Shaping a helical minibinder against a phage tail assembly chaperone

A binder for this site has to cover hydrophobic helix faces that are interspersed with charged and polar groups. Alanines, valines and leucines lie close to aspartates, asparagines and a glutamate, so burying nonpolar surface also risks stripping water from groups that need partners. The target is a tail assembly chaperone from an unclassified Caudoviricetes phage, and the binder is a 73-residue minibinder with three helices. All structures here are predictions, and every effect on binding is computed from the modelled interface rather than measured.

Target sequence: MTAASSRDKQITIDGNTWTLRMSIKAVLRLKDHWGLKSDDEVVRRLNKPGITDVADLVWAGLSTHHPDVPHEKVIEAIDNEGLGSVADSVNKAIAGAVASEYGDQGPPAQGAAEDAP

Starting binder: SKEELIKEMKELIKEAFKYNEKSKNPEIAQKYVGVMLALQLLIKDKNISLEEREKKFEEAKKLFEKIKKEAEQ

In silico complex, binder last:
């Protein structure tokens, strides 16, 4: 069962249907991938748009539900479908995943029942 | 307070998402994603002081405003 109904966003690229979650795991994957020392550097890196950033963001978003998918597989999928064809939809999916992850509630099925005292 | 600061961060995430959705420039849209990720990290970081959290929030707000100005060109 995909978990795309609350904090997750699904995308399909080159026939691969992937479930994205932009959690702390995703950010740590980006930080490690880019060899960065701090979270502020990850943010600054995103302000220098690069040709592989779409792939990097997708791959980072796979860390929760598809941890074994290698970065090269994501690049290949984007290259096969065409970066110009997927950039807009990927950007929207990543932004949506981030927006839904930080605690604005989706459906109550997955930990939404945690109460603050 | 920490709770009020976190509430403000969540509100800014929602605002940045609106700008991301209406952006017609993919590079600008990505920069809004960066702001949203920075705020998410601040919300979830249990290891920084309230003072440092406030400082980094101010940095994120400044970055958001810079991106909006870039988009207005």
């Amino acid at each position: 069962m995909t978990a795309a109904s609350s904090r997750d966003k699904q995308i399909t690229i080159d026939g691969n249907t992937w479930t994205l979650r932009m959690s702390i795991k995703a950010v740590l994957r980006l930080k490690d991938h880019w060899g960065l020392k701090s979270d502020d550097e990850v943010v600054r890196r995103l302000n220098k748009p690069g040709i592989t950033d779409v792939a990097d963001l997708v791959w980072a978003g796979l860390s929760t539900h598809h941890p074994d998918v290698p970065h090269e597989k994501v690049i290949e999928a984007i290259d096969n479908e065409g970066l110009g064809s997927v950039a807009d939809s990927v950007n929207k999916a990543i932004a949506g995943a981030v927006a839904s992850e930080y605690g604005d509630q989706g459906p109550p099925a997955q930990g939404a029942a945690e109460d603050a005292p | 307070s920490k709770e009020e600061l976190i509430k403000e961060m969540k509100e800014l995430i929602k605002e940045a998402f609106k700008y991301n959705e209406k952006s017609k420039n993919p590079e600008i849209a990505q920069k809004y994603v960066g702001v949203m990720l920075a705020l998410q990290l601040l919300i979830k970081d249990k290891n920084i002081s309230l003072e440092e959290r406030e400082k980094k929030f101010e940095e994120a707000k400044k970055l958001f405003e810079k991106i909006k100005k870039e988009a207005e060109q």

Each mutant is built on the best design so far, called the reference, and compared with it. Substitutions always refer to the binder.

The first mutant is A29F+Q30I, early in helix 2. Binder Ala29 touches target Asn91, while Gln30 lies against target Leu46 and Asp53, hydrogen bonding to the Leu46 backbone and to Asp53. The pair is predicted to boost binding and becomes the reference. Phe29 reaches target Ala87 as well as Asn91, and Ile30 sits among target Leu46, Pro49, Asp53, Val54 and Leu57. Binder Asn20 also gains hydrogen bonds to target Asn91. Broader nonpolar burial probably repays the loss of the glutamine's hydrogen bonds, though the credit cannot be divided.

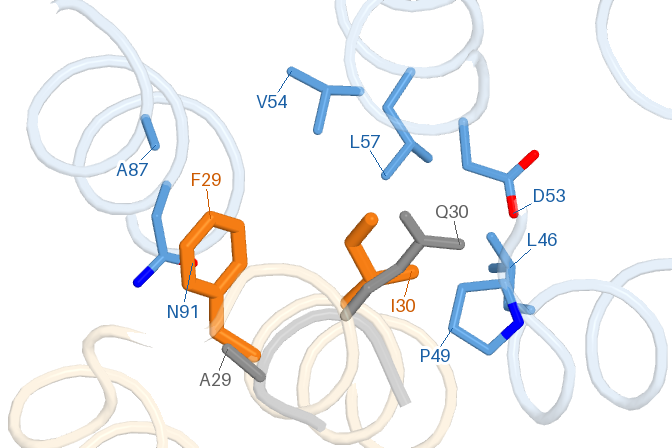
A29F+Q30I near target Leu46, Asp53, Leu57, Ala87 and Asn91, with old side chains in gray, new ones in orange and target residues in blue. In every panel, a dashed line is a polar contact in that particular model; a bond that most other predictions lack is treated as absent in the text.

K7Y+L37Y alters Lys7 in helix 1, which has no stable partner, and Leu37 in helix 2, which rests on target Val98. This mutant ranks worse. Tyr7 only grazes target Gln110, while Tyr37 keeps Val98 and adds target Met22 and Val27. Extra contacts need not mean a better fit, and a large ring with a hydroxyl may be awkward in these nonpolar surroundings.

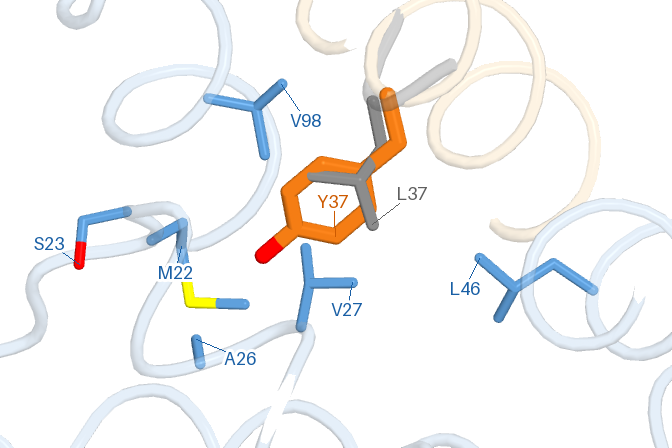
L37Y beside target Met22, Val27, Leu46 and Val98.

M36V changes a helix 2 methionine that lies across target Ala95, Val98 and Ala99. Predicted affinity is far lower. The mutant cannot be placed reliably on the target, so its contacts are unknown. A long, flexible methionine can spread over small side chains, which a short valine branched at its beta carbon probably cannot do.

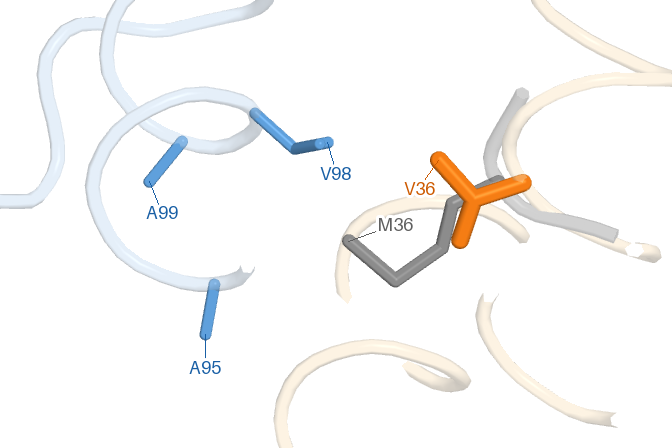
M36V with target Ala95, Val98 and Ala99.

In K14P+F29Y, the helix 1 lysine being replaced brushes target Asp104 and Gln105, and the phenylalanine covers target Ala87 and Asn91. The mutant is expected to be a weaker binder. Tyr29 keeps both contacts and hydrogen bonds to the backbone of target Ala87 and Asp88, but Pro14 has no lasting partner, and binder Ile30 loses target Asp53 and Leu57. Proline lacks the backbone NH that a helix uses, so it may be the cause, although the tyrosine cannot be cleared.

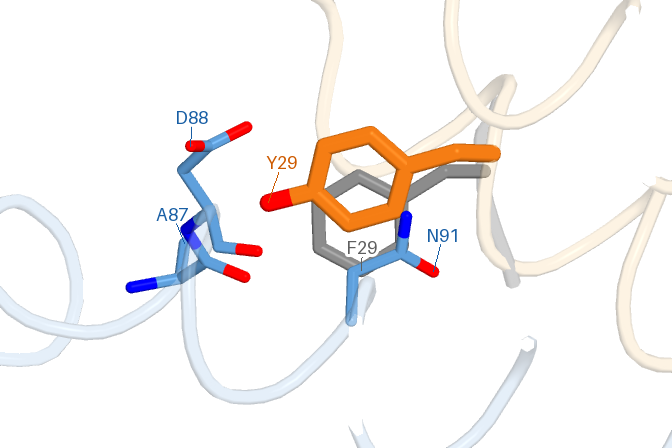
F29Y next to target Ala87, Asp88 and Asn91.

M36I+L63Y replaces the methionine over target Ala95, Val98 and Ala99, together with Leu63 in helix 3, which touches target Asn47. It ranks far worse, and no trustworthy binding arrangement emerges. Isoleucine is beta-branched like valine, so the result fits the idea that position 36 needs a particular shape as well as hydrophobicity. Tyr63 may add a penalty of its own.

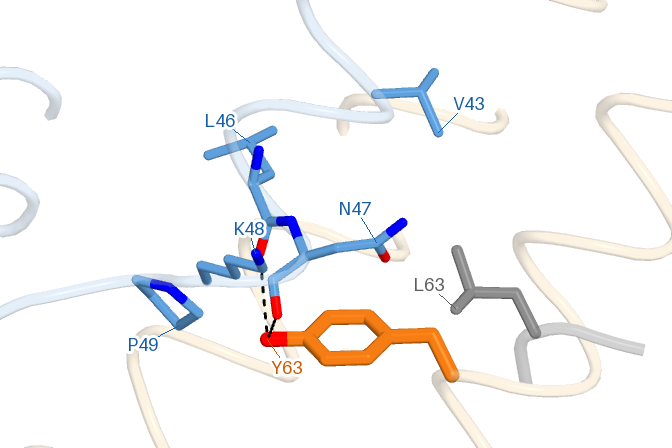
L63Y near target Val43, Leu46 and Asn47.

K7L+L37Y changes binder Lys7, which makes no consistent contact, and Leu37, the neighbor of target Val98. Predicted binding is weaker. Leu7 finds no partner, while Tyr37 meets target Met22, Val27, Leu46, Leu57 and Val98. Binder Glu59 also ends up near target Asp40, a potentially repulsive pairing. Tyr37 has now accompanied a loss with different residues at position 7, which makes it the likelier cause.

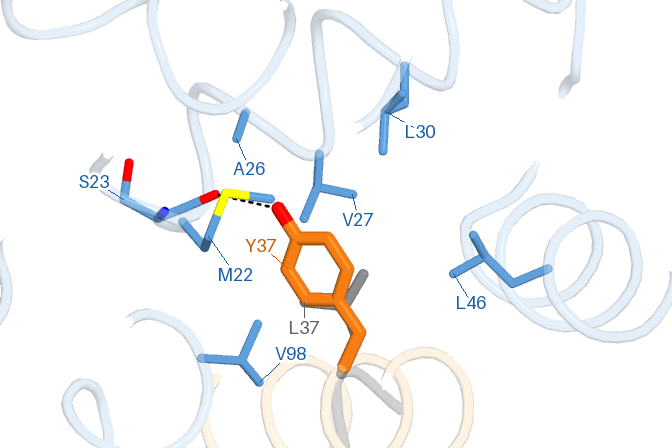
L37Y among target Met22, Val27, Leu30, Leu46 and Val98.

E27M+A38V involves two helix 2 residues, Glu27 against target Pro49 and Ala38 against target Val43. The pair is predicted to diminish binding. Each new side chain keeps the same partner and adds none, while binder Gln40 loses its contact with target Glu101. Position 38 may have little room beyond a methyl group, but the contacts do not settle the matter.

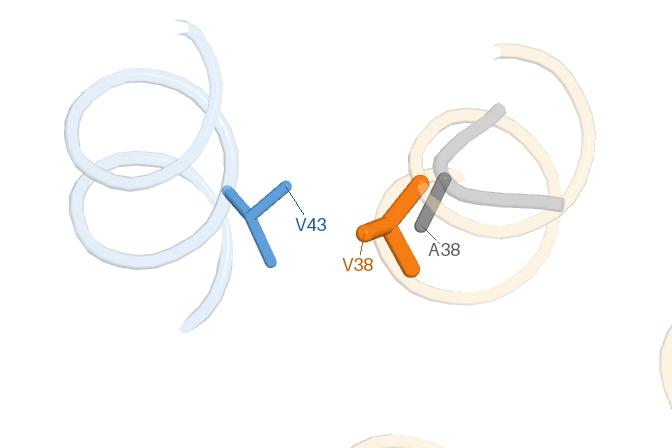
A38V facing target Val43.

V33I+L37I also lies in helix 2, where Val33 touches target Ile94 and Ala95, and Leu37 touches target Val98. Predicted affinity is higher, and both substitutions pass into the reference. The isoleucines have the same partners as their predecessors, so the contacts offer no direct explanation. An extra carbon at 33 or a relocated branch at 37 may fill the available space more closely.

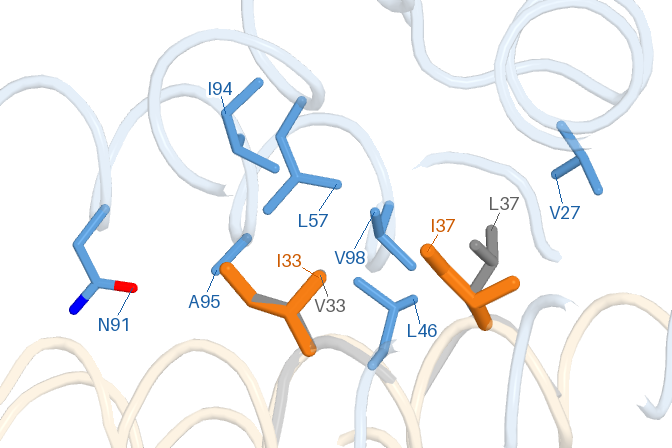
V33I+L37I with target Leu57, Ile94, Ala95 and Val98.

L41F+L63H exchanges Leu41 in helix 2, which lies against target Val27 and Asp39, and Leu63, beside target Asn47. This mutant is expected to be a much weaker binder. Phe41 keeps its partners and adds target Val42, and His63 stays on Asn47. Elsewhere, binder Ile13 gains target Tyr102 and binder Lys31 hydrogen bonds to the Asn47 backbone, while Ile30 loses target Asp53. These changes do not explain so large a drop, though rigid rings may fit less well than leucines.

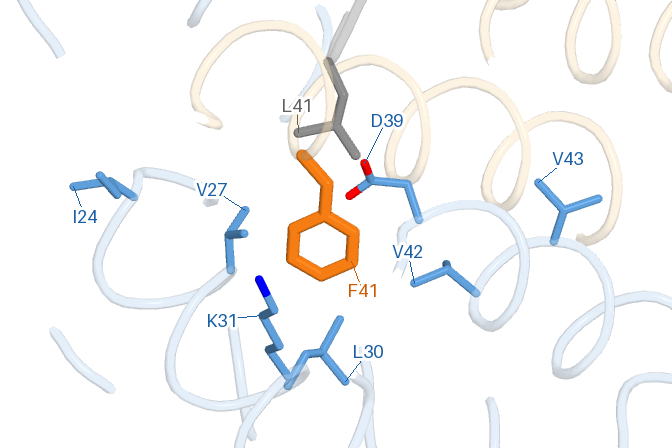
L41F near target Val27, Asp39, Val42 and Val43.

S23N+E27D changes two marginal contacts: binder Ser23, in the loop after helix 1, skims target Asn91, and Glu27 now only skims target Pro49. Predicted binding is far weaker. Asn23 makes a backbone hydrogen bond to Asn91, and Asp27 remains at the edge of Pro49. Nothing there accounts for the loss. One possibility is that the substitutions disturb the turn that positions the first two helices.

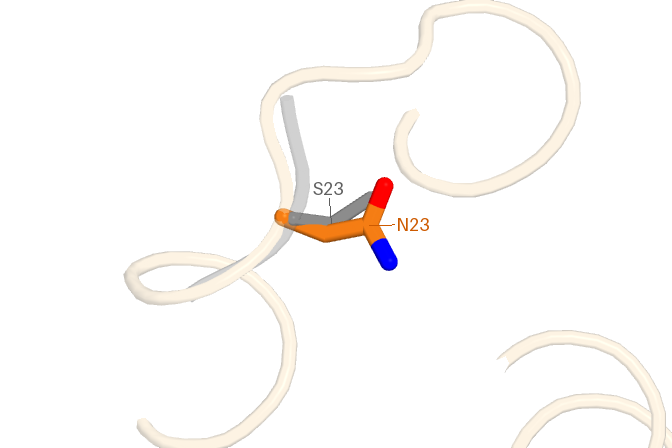
S23N in the binder loop, with no target residue close enough to be drawn.

K31E reverses the charge of a helix 2 lysine that lies along target Asn47 and Pro49. It is predicted to diminish binding sharply. Glu31 retains Pro49 but loses Asn47, and the binder shifts on the target. The lysine had no salt bridge to lose, so its value may lie in its long aliphatic stem, or in its positive charge near a surface bearing several aspartates.

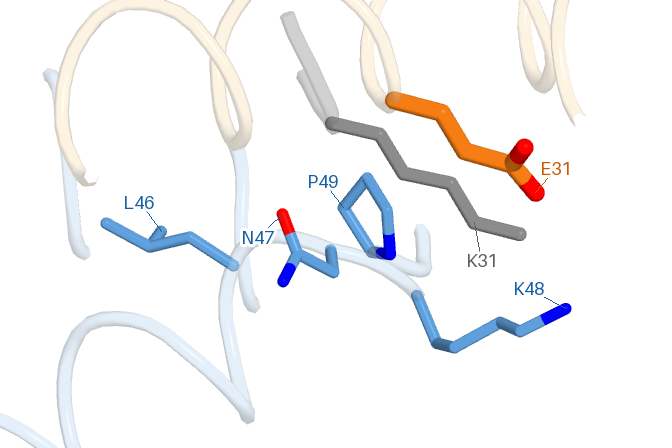
K31E alongside target Leu46, Asn47, Lys48 and Pro49.

F29I replaces the ring that covers target Ala87 and Asn91. The mutant ranks far worse. Ile29 touches only Asn91, binder Asn20 loses its hydrogen bonds to that residue, and Ile30 loses target Asp53. New backbone hydrogen bonds from binder Glu21 and Ser23 to target Lys92, and a contact between binder Ile13 and target Tyr102, do not compensate. This single substitution suggests that phenylalanine's shape helps keep its neighbors aligned on the target.

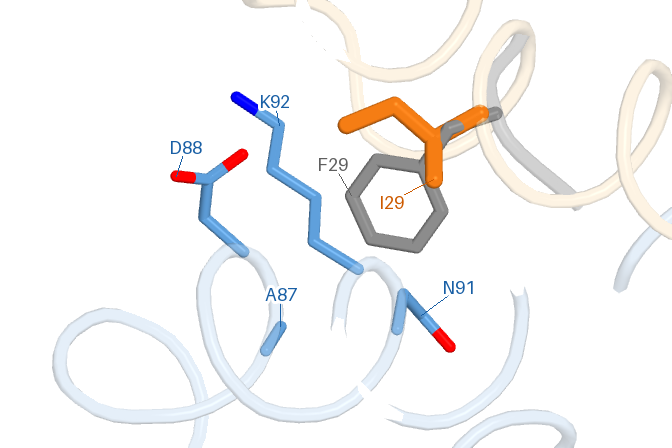
F29I with target Ala87, Asp88, Asn91 and Lys92.

K10I+K14V removes two helix 1 lysines, of which Lys10 leans on target Tyr102 and Lys14 just reaches it. Predicted affinity is lower. Ile10 and Val14 make only glancing contact with target Gln105 and Pro107, respectively, although binder Ile13 picks up Tyr102. The cost could come from losing a lysine stem against the ring, from losing positive charge, or from a less stable helix.

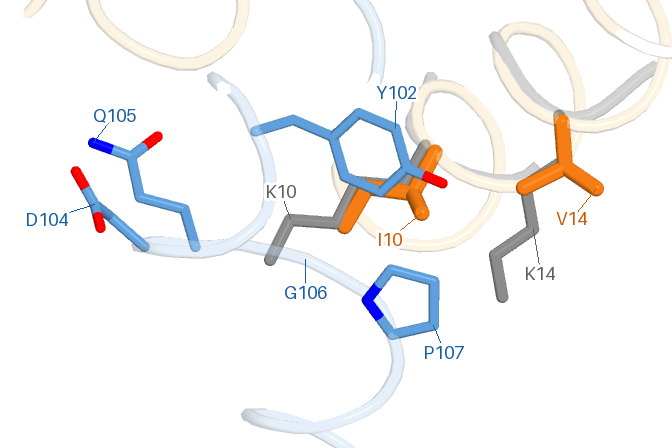
K10I+K14V near target Tyr102, Gln105 and Pro107.

E21I changes a glutamate near the end of helix 1 that has no persistent target contact. The mutant is expected to be a stronger binder and becomes the reference. Ile21 settles against target Lys92. Lysine offers a hydrocarbon chain as well as a charged tip, and the isoleucine probably uses that chain to extend the interface.

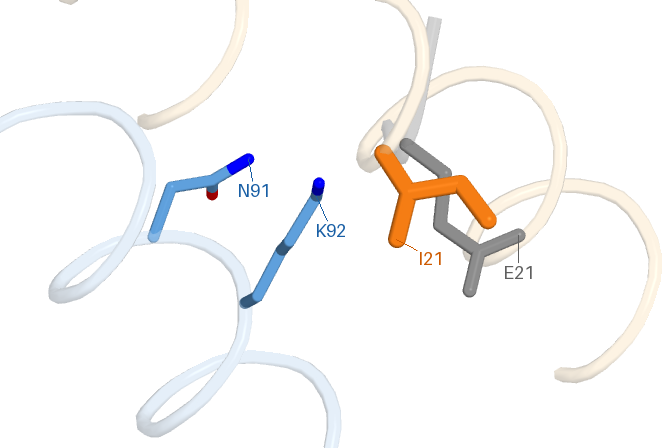
E21I beside target Asn91 and Lys92.

F17A+F29A trims two binder rings, Phe17 in helix 1 over target Ala95, Gly96 and Ala99, and Phe29 over target Ala87 and Asn91. Predicted binding is weaker. Ala17 scarcely reaches Ala99, and Ala29 keeps only Asn91. Binder Asn20 loses its hydrogen bonds to Asn91 and Ile30 loses target Leu46, while binder Asn20, Ile33 and Ile37 gain target Ala95, Asn91 and Val27, respectively. Lost aromatic coverage is the likely cost. The drop is milder than with F29I, suggesting that isoleucine at 29 does more harm than simply removing the ring.

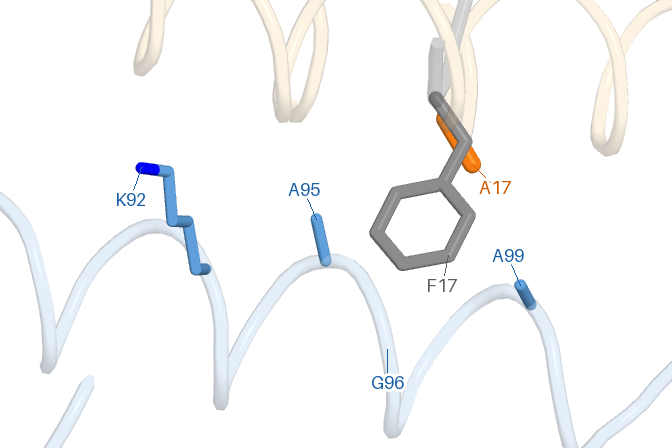
F17A over target Lys92, Ala95, Gly96 and Ala99.

A38I+L41A redistributes bulk along helix 2, enlarging the alanine against target Val43 and shortening the leucine against target Asp39. Predicted affinity is far lower, and the modelled complex is too uncertain for its contacts to be read. Crowding at position 38 would agree with the earlier valine mutant, but losing the leucine could matter as much.

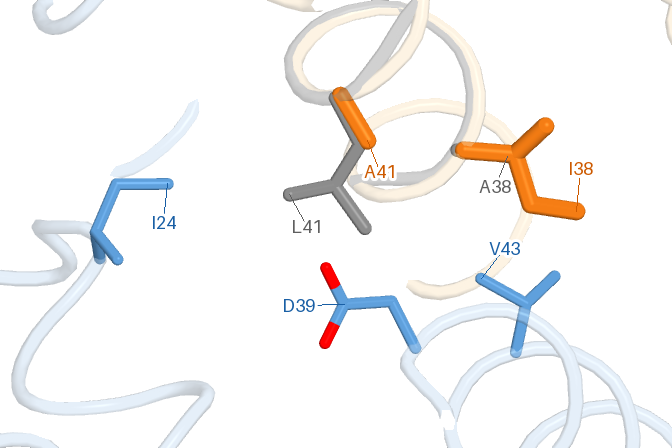
A38I+L41A laid onto the reference pose, with target Ile24, Asp39 and Val43.

L63M+I67T lies in helix 3, where Leu63 touches target Asn47 and Ile67 has no regular partner on the target. It ranks better and becomes the reference. Met63 reaches target Val43 while keeping Asn47, and Thr67 remains uninvolved. Methionine's flexible reach is a plausible reason, consistent with the poor showing of mutants carrying rings at 63, although an indirect effect of Thr67 cannot be excluded.

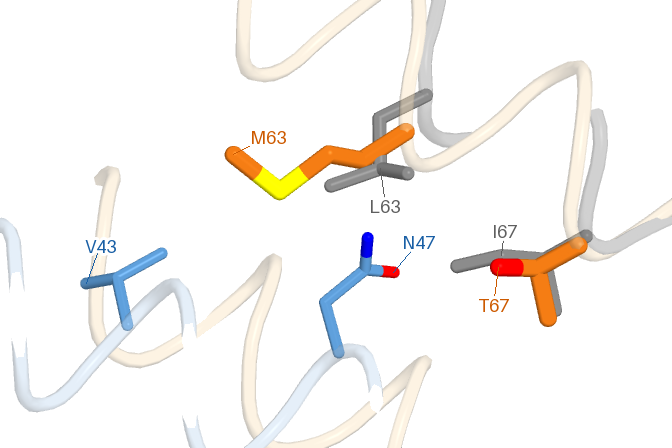
L63M+I67T with target Val43 and Asn47.

The best design overall carries E21I+A29F+Q30I+V33I+L37I+L63M+I67T. It ranks far better than the starting binder, and its interface is predicted with confidence.

Final binder: SKEELIKEMKELIKEAFKYNIKSKNPEIFIKYIGVMIALQLLIKDKNISLEEREKKFEEAKKMFEKTKKEAEQ

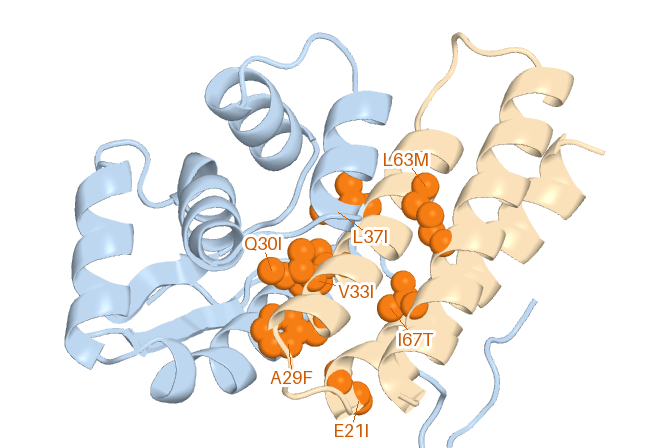
The whole final complex, with the target in pale blue, the binder in pale orange and the side chains that differ from the start as orange spheres.

The predictions favor a binder that covers the target helix running through Ala87 and Ala99 with closely fitted nonpolar side chains. The clearest evidence supports binder Phe29 on target Ala87 and Asn91, Met36 across target Ala95, Val98 and Ala99, and Ile21 against target Lys92. Paired substitutions also support binder Phe17, Ile33 and Ile37 along this helix. On the target's other patch, from Val43 to Leu57, the models favor lysine over glutamate at binder position 31 and, with less direct evidence, isoleucine at 30, a small alanine at 38 and a flexible methionine at 63.

Around this core, the best model keeps binder Leu41 against target Val27 and Asp39, and binder Lys10, Ile13 and Ile43 around target Tyr102. Its polar contacts include hydrogen bonds from binder Asn20 to target Asn91 and from Gln40 to the target's Val98 backbone, with salt bridges from binder Lys24, Lys44 and Lys56 to target Asp88, Glu101 and Asp40, respectively.

The predictions argue most directly against beta-branched residues at binder position 36, isoleucine at 29 and glutamate at 31. Evidence from pairs also counts against tyrosine at 37, added bulk at 38, rings at 41 and 63, proline or the loss of Lys10 and Lys14 in helix 1, and even the modest S23N+E27D around the loop. Side chains that match the local shape are favored over those that merely touch more of the target.